# A nanobody on the strands and loops of ribonuclease P protein component 1

Target, ribonuclease P protein component 1 from a Candidatus Bathyarchaeota archaeon: MRTPSNLAYHELIGLPVRVIDPKDNTTVFSGKVVWETKNTLIIISEKGRRLTIPKHHRVFVFKLGDKEVVLKGESIAFRPEDRTGRIDP

Starting nanobody: QVQLVESGGGLVQAGGSLRLSCAASGSINIKSLMGWYRQAPGKQRELVAAIIPGRGTAYADSVKGRFTISRDNAKNTVYLQMNSLKPGDTAVYYCNLDPNPEDPGYDYWGQGTQVTVSS

Predicted complex (target, then binder):
């Protein structure tokens, strides 16, 4: 079950997401996660554009139900199978 | 330099099935990400299904259990088997190819094929 505290260990595909530039704390893109790799998130934006977003040097705000979960891209820069198969200590 | 040609769309009654095909020209890396997106009138384009052979598949929640994506690497072709079709599946379906999803870069889109599901 995905929760705010364990989201970094769960599949992200299908979640609404906002991409934040940490330099000025602005939302540069928003949409839904389509795919992820070790170093990227691929989203389909609200305008229907498919975007490949590097995880590093980005902050991601995922929507989980009524809550927003903020994750640094570096904290999720792992292959999905490696990240989601781990037991959360 | 990649061209994508979709086929298989059409008109079908609710509960019916269609199989979409998307053939890519040229040499396509097996690690490329191929997938299907759809756009209904007045709605944003959305993911339907995506695949990298050996790495996995992804499906929109609304199509899980009804749609199956597959890929024939020898033919550079991705397929979408659509079963138990509903009127809400009516949309233009677009094929997408991302040659290297690990790096930002250009992806390619097909022209789209219309799927219409009548009640």
């Amino acid at each position: 079950m995905r929760t705010p505290s364990n989201l970094a260990y769960h599949e992200l595909i299908g979640l609404p997401v906002r991409v934040i530039d940490p330099k000025d704390n602005t939302t540069v893109f928003s949409g839904k996660v389509v795919w992820e790799t070790k170093n990227t998130l691929i989203i389909i934006s609200e305008k229907g554009r498919r975007l490949t977003i590097p995880k590093h040097h980005r902050v991601f705000v995922f929507k989980l139900g009524d809550k927003e979960v903020v994750l640094k891209g570096e904290s999720i820069a792992f292959r999905p199978e490696d990240r989601t198969g781990r037991i959360d200590p | 330099q990649v061209q994508l040609v979709e086929s298989g769309g059409g008109l079908v009654q609710a509960g019916g099935s269609l199989r979409l095909s998307c053939a890519a020209s040229g040499s396509i890396n097996i690690k490329s990400l191929m997938g299907w997106y759809r756009q209904a009138p007045g709605k944003q384009r959305e993911l339907v299904a995506a695949i990298i052979p050996g790495r996995g598949t992804a499906y929109a929640d609304s199509v899980k259990g009804r749609f199956t994506i597959s890929r024939d690497n020898a033919k550079n072709t991705v397929y979408l088997q659509m079963n138990s079709l509903k009127p809400g599946d009516t949309a233009v379906y677009y094929c997408n190819l991302d040659p290297n999803p690990e790096d930002p870069g250009y992806d390619y889109w097909g022209q789209g094929t219309q799927v219409t599901v009548s009640s």

Residues are numbered sequentially along each chain, without an antibody numbering scheme. All structures and outcomes here were computed, and none was verified by experiment.

The site lay across the target's strands and neighboring loops. The binder's CDR1 and CDR2 loops surrounded target Trp35, while its framework covered Val34 and Ile44. Its CDR3 loop met target Thr37 and Thr40 and supplied acidic partners for Arg50. Each trial mutated the parent, meaning the best design up to that point.

## CDR3 along the target's Thr37 loop

As a result of N100D and P101I in trial 1, much predicted affinity was lost. Binder Asn100 had no steady contact, but Pro101 had rested on target Thr37 and hydrogen-bonded through its backbone to Thr40. The variant could not be placed reliably. Losing proline's rigidity or adding a negative charge may have disturbed CDR3.

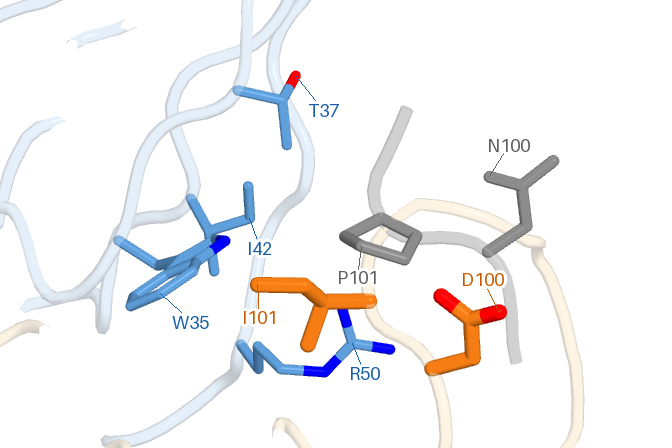
P101I and N100D near target Trp35, Thr37, Ile42 and Arg50, with old side chains gray, new ones orange and target residues blue. In every panel, a dashed line is a polar contact in that particular model; the text follows the consensus of the predictions, so the two can differ.

Trial 2, D98G with P101R, was a large predicted regression from the parent. No dependable pose emerged. Glycine removed binder Asp98's salt bridge to target Arg50, while arginine put a long, flexible cation in place of the compact proline. Either could have been responsible.

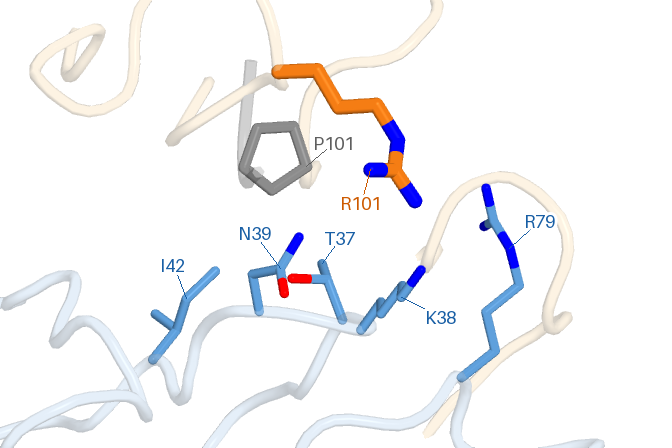
P101R overlaid on the parent's pose, near target Thr37, Lys38 and Asn39.

## CDR2 beside target Trp35

Following G56P and T57V in trial 3, the complex showed improved predicted binding, and this variant became the parent. Binder Pro56 only grazed target Trp35, as glycine had, and Val57 lost threonine's faint contact. Nearby, however, binder Arg55 settled against target Trp35 and Pro80, although binder Tyr37 stopped leaning on target Arg50. Proline restricts the backbone and valine favors an extended one, so the pair may have helped by shaping CDR2.

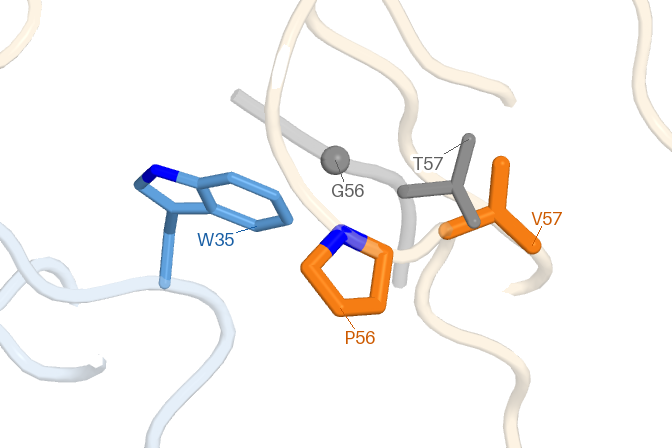
G56P and T57V beside target Trp35.

## CDR3 around target Arg50

Introduced together in trial 4, E102T and D107K were a severe setback for predicted binding. Binder Glu102 had hydrogen-bonded to target Thr37 and the Lys38 backbone, and binder Asp107 had paired with target Arg50. The model found no convincing arrangement. Reversing a charge beside that arginine was a plausible cause, though it was not tested alone.

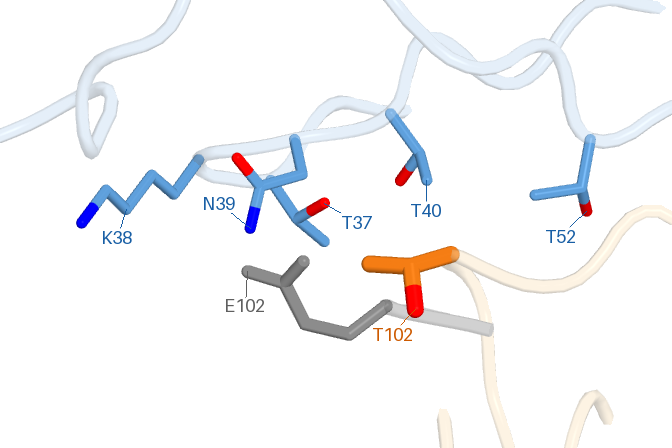
E102T overlaid on the parent's pose, near target Thr37, Lys38 and Thr40.

Under D98Y and P104Q in trial 5, predicted affinity went down sharply. The binder adopted a different pose, in which Tyr98 lay against target Val34 and Ile44 and offered Arg50 a hydrogen bond instead of a salt bridge. Binder Pro104 had touched target Thr52, whereas glutamine merely brushed Arg50. The new hydrophobic contacts apparently did not repay what was lost.

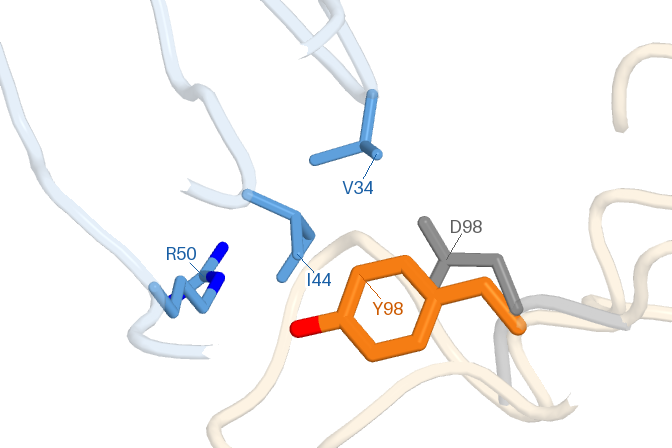
D98Y near target Val34, Ile44 and Arg50, with the parent overlaid on the new pose.

## The rim of target Trp35 and the adjoining CDR3

When I52W and P101S were introduced in trial 6, the predicted verdict was severe impairment. Binder Ile52 had lain against target Trp35, and Pro101 against target Thr37. With no reliable placement, crowding by tryptophan could not be distinguished from loosening of CDR3 by serine.

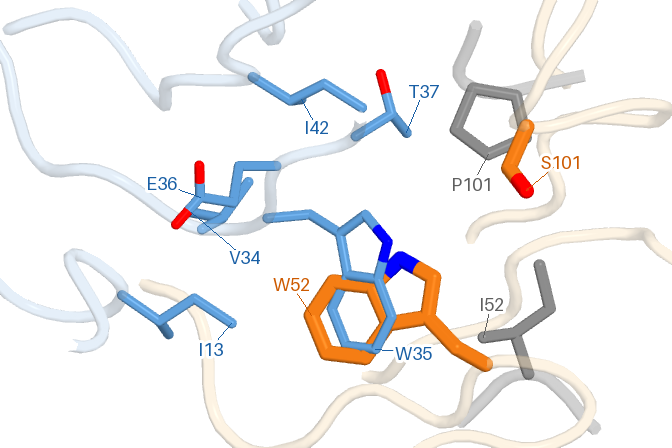
I52W and P101S overlaid on the parent's pose, near target Trp35 and Thr37.

As a result of L33Y and P101R in trial 7, predicted affinity fell steeply. The complex was left unresolved. Binder Leu33 had fitted against target Trp35, where tyrosine may have been too bulky, but the mutation of binder Pro101 confounded that reading.

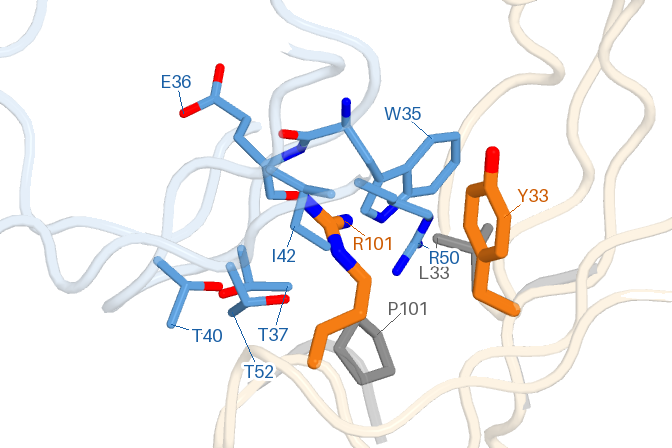
L33Y and P101R overlaid on the parent's pose, near target Trp35, Thr37 and Thr40.

Trial 8, L33Y with N96S, marked a large regression in modelled binding. No trustworthy pose was found, even with binder Pro101 intact. Tyrosine again replaced the leucine beside target Trp35, and serine may have been too short to keep binder Asn96's hydrogen bond to target Arg50.

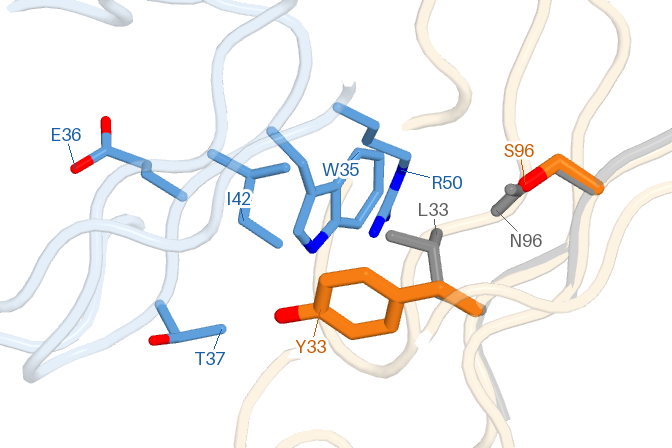
L33Y and N96S overlaid on the parent's pose, near target Trp35 and Arg50.

## The CDR2 tip near target Glu36 and Pro80

Following R55L and A58S in trial 9, the complex showed greatly impaired predicted binding. Its geometry was uncertain. Besides touching target Trp35 and Pro80, binder Arg55 had hydrogen-bonded to the target's Glu36 backbone, which a leucine side chain cannot do. Serine also brought polarity to binder Ala58's hydrophobic seat against target Ile13 and Trp35.

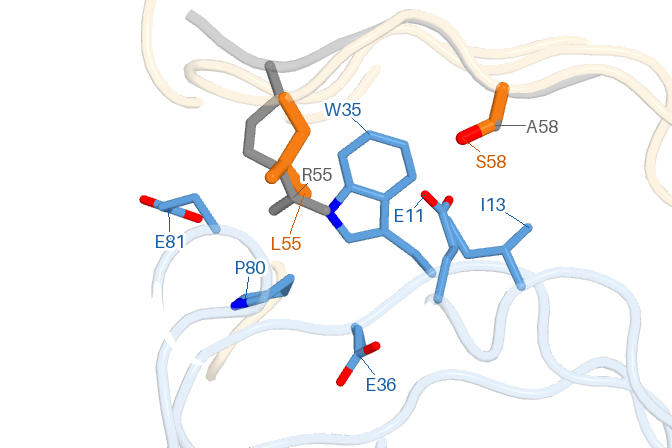
R55L and A58S overlaid on the parent's pose, near target Ile13, Trp35, Glu36 and Pro80.

Introduced in trial 10, R55G and P56D were a major setback for predicted binding. The variant found no credible placement. It lacked both binder Arg55's side chain and the constraint of Pro56, and it added negative charge in the region of target Glu36 and Glu81, a potentially repulsive combination.

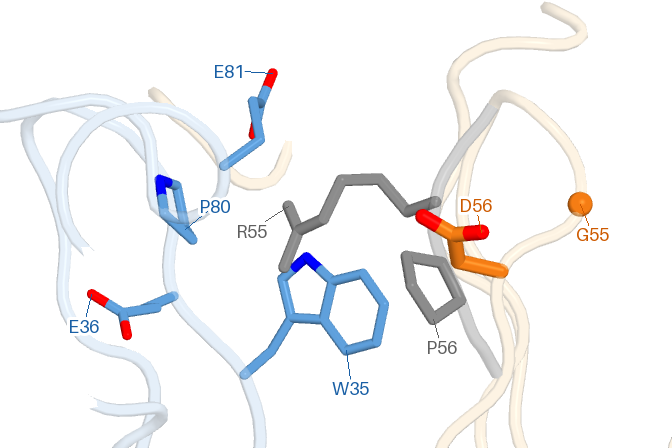
R55G and P56D overlaid on the parent's pose, near target Trp35, Glu36, Pro80 and Glu81.

Under R55Y and E102L in trial 11, computed affinity dropped heavily. No pose could be assigned with confidence. Tyrosine could in principle stack on target Trp35, but it lacked arginine's charge and flexibility. Leucine, meanwhile, could not reproduce binder Glu102's hydrogen bonds to the target's Thr37 loop.

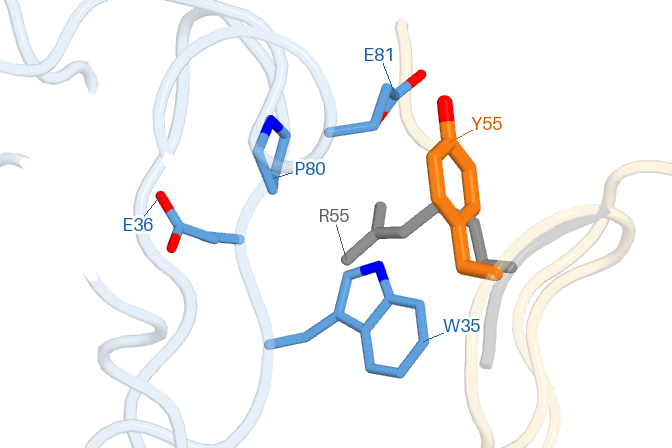
R55Y overlaid on the parent's pose, near target Trp35, Glu36 and Pro80.

## The acidic residues of CDR3

When D98V and E102A were introduced in trial 12, the prediction was strong impairment. The binder could not be positioned reliably. Both acids became nonpolar, removing a salt bridge to target Arg50 and the side-chain hydrogen bonds to target Thr37 and Lys38. The separate costs were unknown.

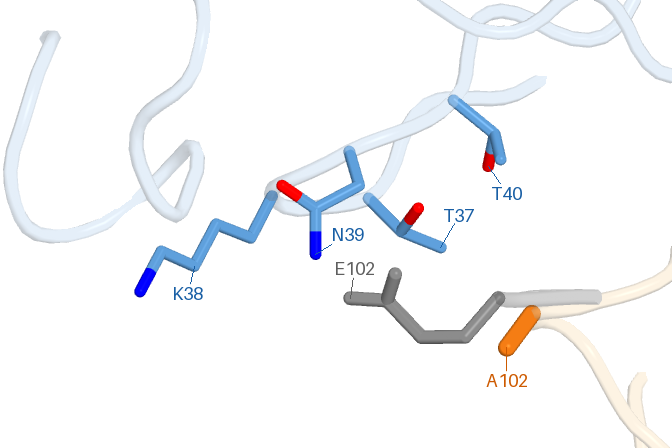
E102A overlaid on the parent's pose, near target Thr37, Lys38 and Thr40.

## Side-chain shape around target Trp35

As a result of I52V and A58V in trial 13, a great deal of predicted affinity was lost. Yet binder Val52 still touched target Trp35, and Val58 still touched Ile13 and Trp35. The contacts did not explain the loss, although shrinking one side chain while enlarging the other may have spoiled a close fit.

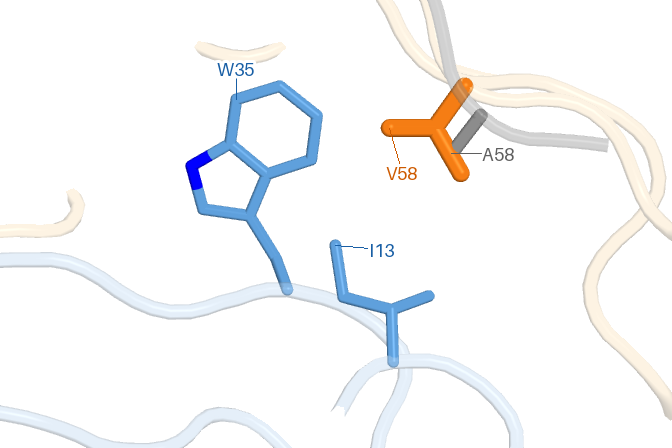
A58V against target Ile13 and Trp35.

Trial 14, L33F with P104Y, fell far behind the parent in predicted binding. No clear pose survived. Aromatic rings replaced binder Leu33, beside target Trp35, and Pro104, beside target Thr52. Like tyrosine before it, phenylalanine may have been too large for binder position 33.

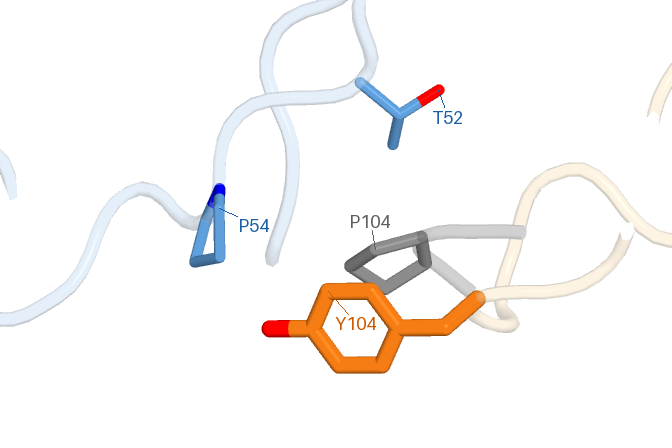
P104Y overlaid on the parent's pose, near target Thr52 and Pro54.

Following I52Y and E102H in trial 15, the complex showed improved predicted binding, and both mutations passed into the new parent. Binder Tyr52 kept the contact with target Trp35, perhaps offering it a broader surface. Binder His102 lay against target Thr37 without glutamate's hydrogen bonds, so those bonds were dispensable in this combination. Neither mutation could be credited alone.

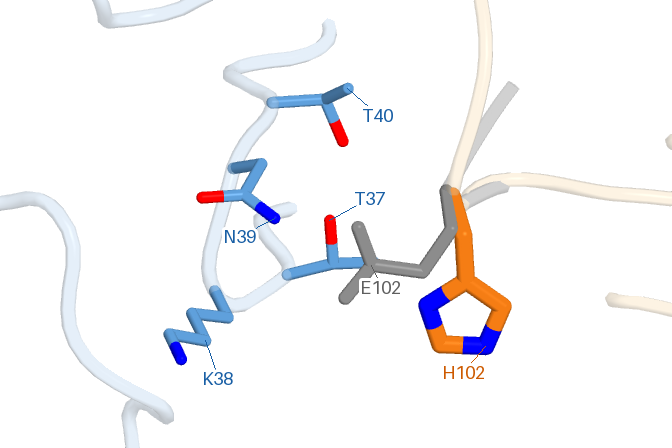
E102H near target Thr37, Lys38, Asn39 and Thr40.

## Target Arg50 and its surroundings

Introduced in trial 16, P101M and D107T were a serious setback for predicted binding. Binder Met101 kept the contact with target Thr37 and the backbone bond to Thr40, and even reached Trp35. Binder Thr107, however, made only glancing contact with target Arg50. The lost salt bridge, or a more flexible CDR3, probably outweighed the added contact.

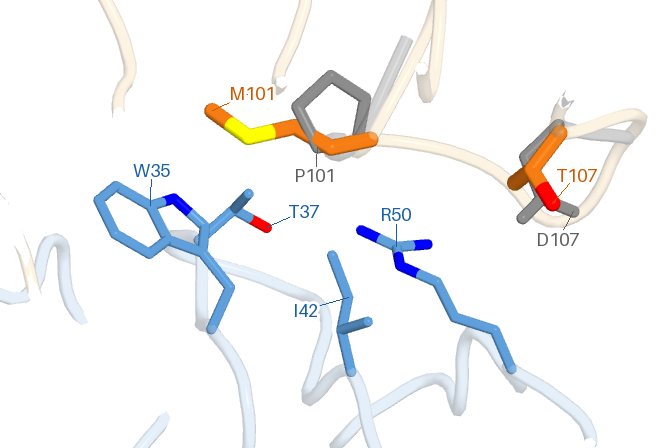
P101M and D107T near target Trp35, Thr37, Ile42 and Arg50.

Under R55M and N96K in trial 17, predicted affinity went down steeply. The model settled on no reliable complex. Methionine could not replace binder Arg55's hydrogen bond to the target's Glu36 backbone, and lysine put a positive charge where binder Asn96 had bonded to target Arg50.

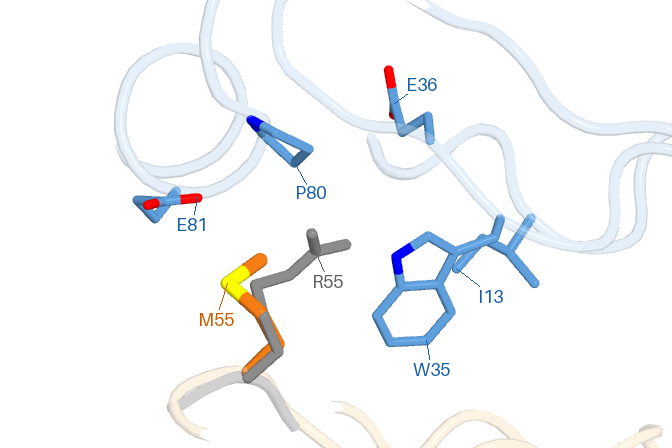
R55M overlaid on the parent's pose, near target Trp35, Glu36 and Pro80.

When L33A and D107L were introduced in trial 18, the predicted verdict was marked impairment. The pose was again uncertain. Alanine may have left a gap beside target Trp35, while leucine could not form binder Asp107's salt bridge to target Arg50.

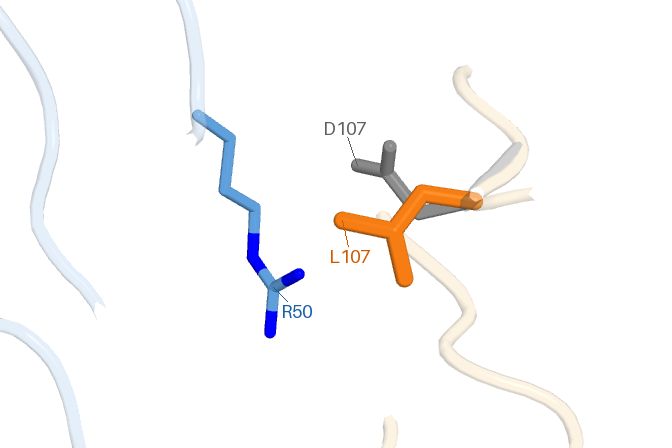
D107L overlaid on the parent's pose, near target Arg50.

## The interface as a whole

The best design came from trial 15 and carried I52Y, G56P, T57V and E102H. Its predicted binding was far better than that of the starting nanobody, though its interface was modelled with only moderate confidence.

Final nanobody: QVQLVESGGGLVQAGGSLRLSCAASGSINIKSLMGWYRQAPGKQRELVAAIYPGRPVAYADSVKGRFTISRDNAKNTVYLQMNSLKPGDTAVYYCNLDPNPHDPGYDYWGQGTQVTVSS

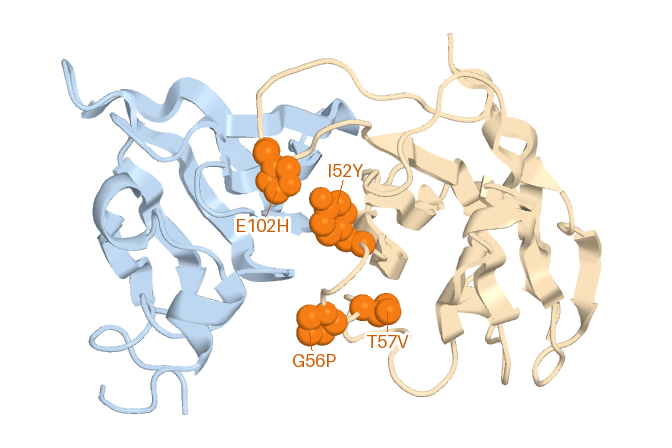
The final complex, with the target pale blue, the binder pale orange and the mutated side chains as orange spheres.

Because mutations always came in pairs, preferences at single positions remained inferences. Around target Trp35, the predictions favored a fitted, largely hydrophobic cradle of binder Leu33, Ala50, Tyr52 and a small Ala58. They also favored a long hydrogen-bond donor, Arg55, reaching the target's Glu36 backbone, with binder Pro56 and Val57 possibly holding it in place.

At target Arg50, the predictions favored the binder's acidic Asp98 and Asp107 alongside a polar Asn96. Binder Tyr37 and Trp109 also met this arginine but were never varied. Along target Thr37, a rigid binder Pro101 was preferred and His102 was accommodated, while a compact Pro104 sat near target Pro54.

The predictions argued against neutralizing the acids that faced target Arg50 or placing positive charge beside it. They likewise disfavored resizing binder Leu33 or Ala58, removing Arg55, or replacing the prolines of CDR3.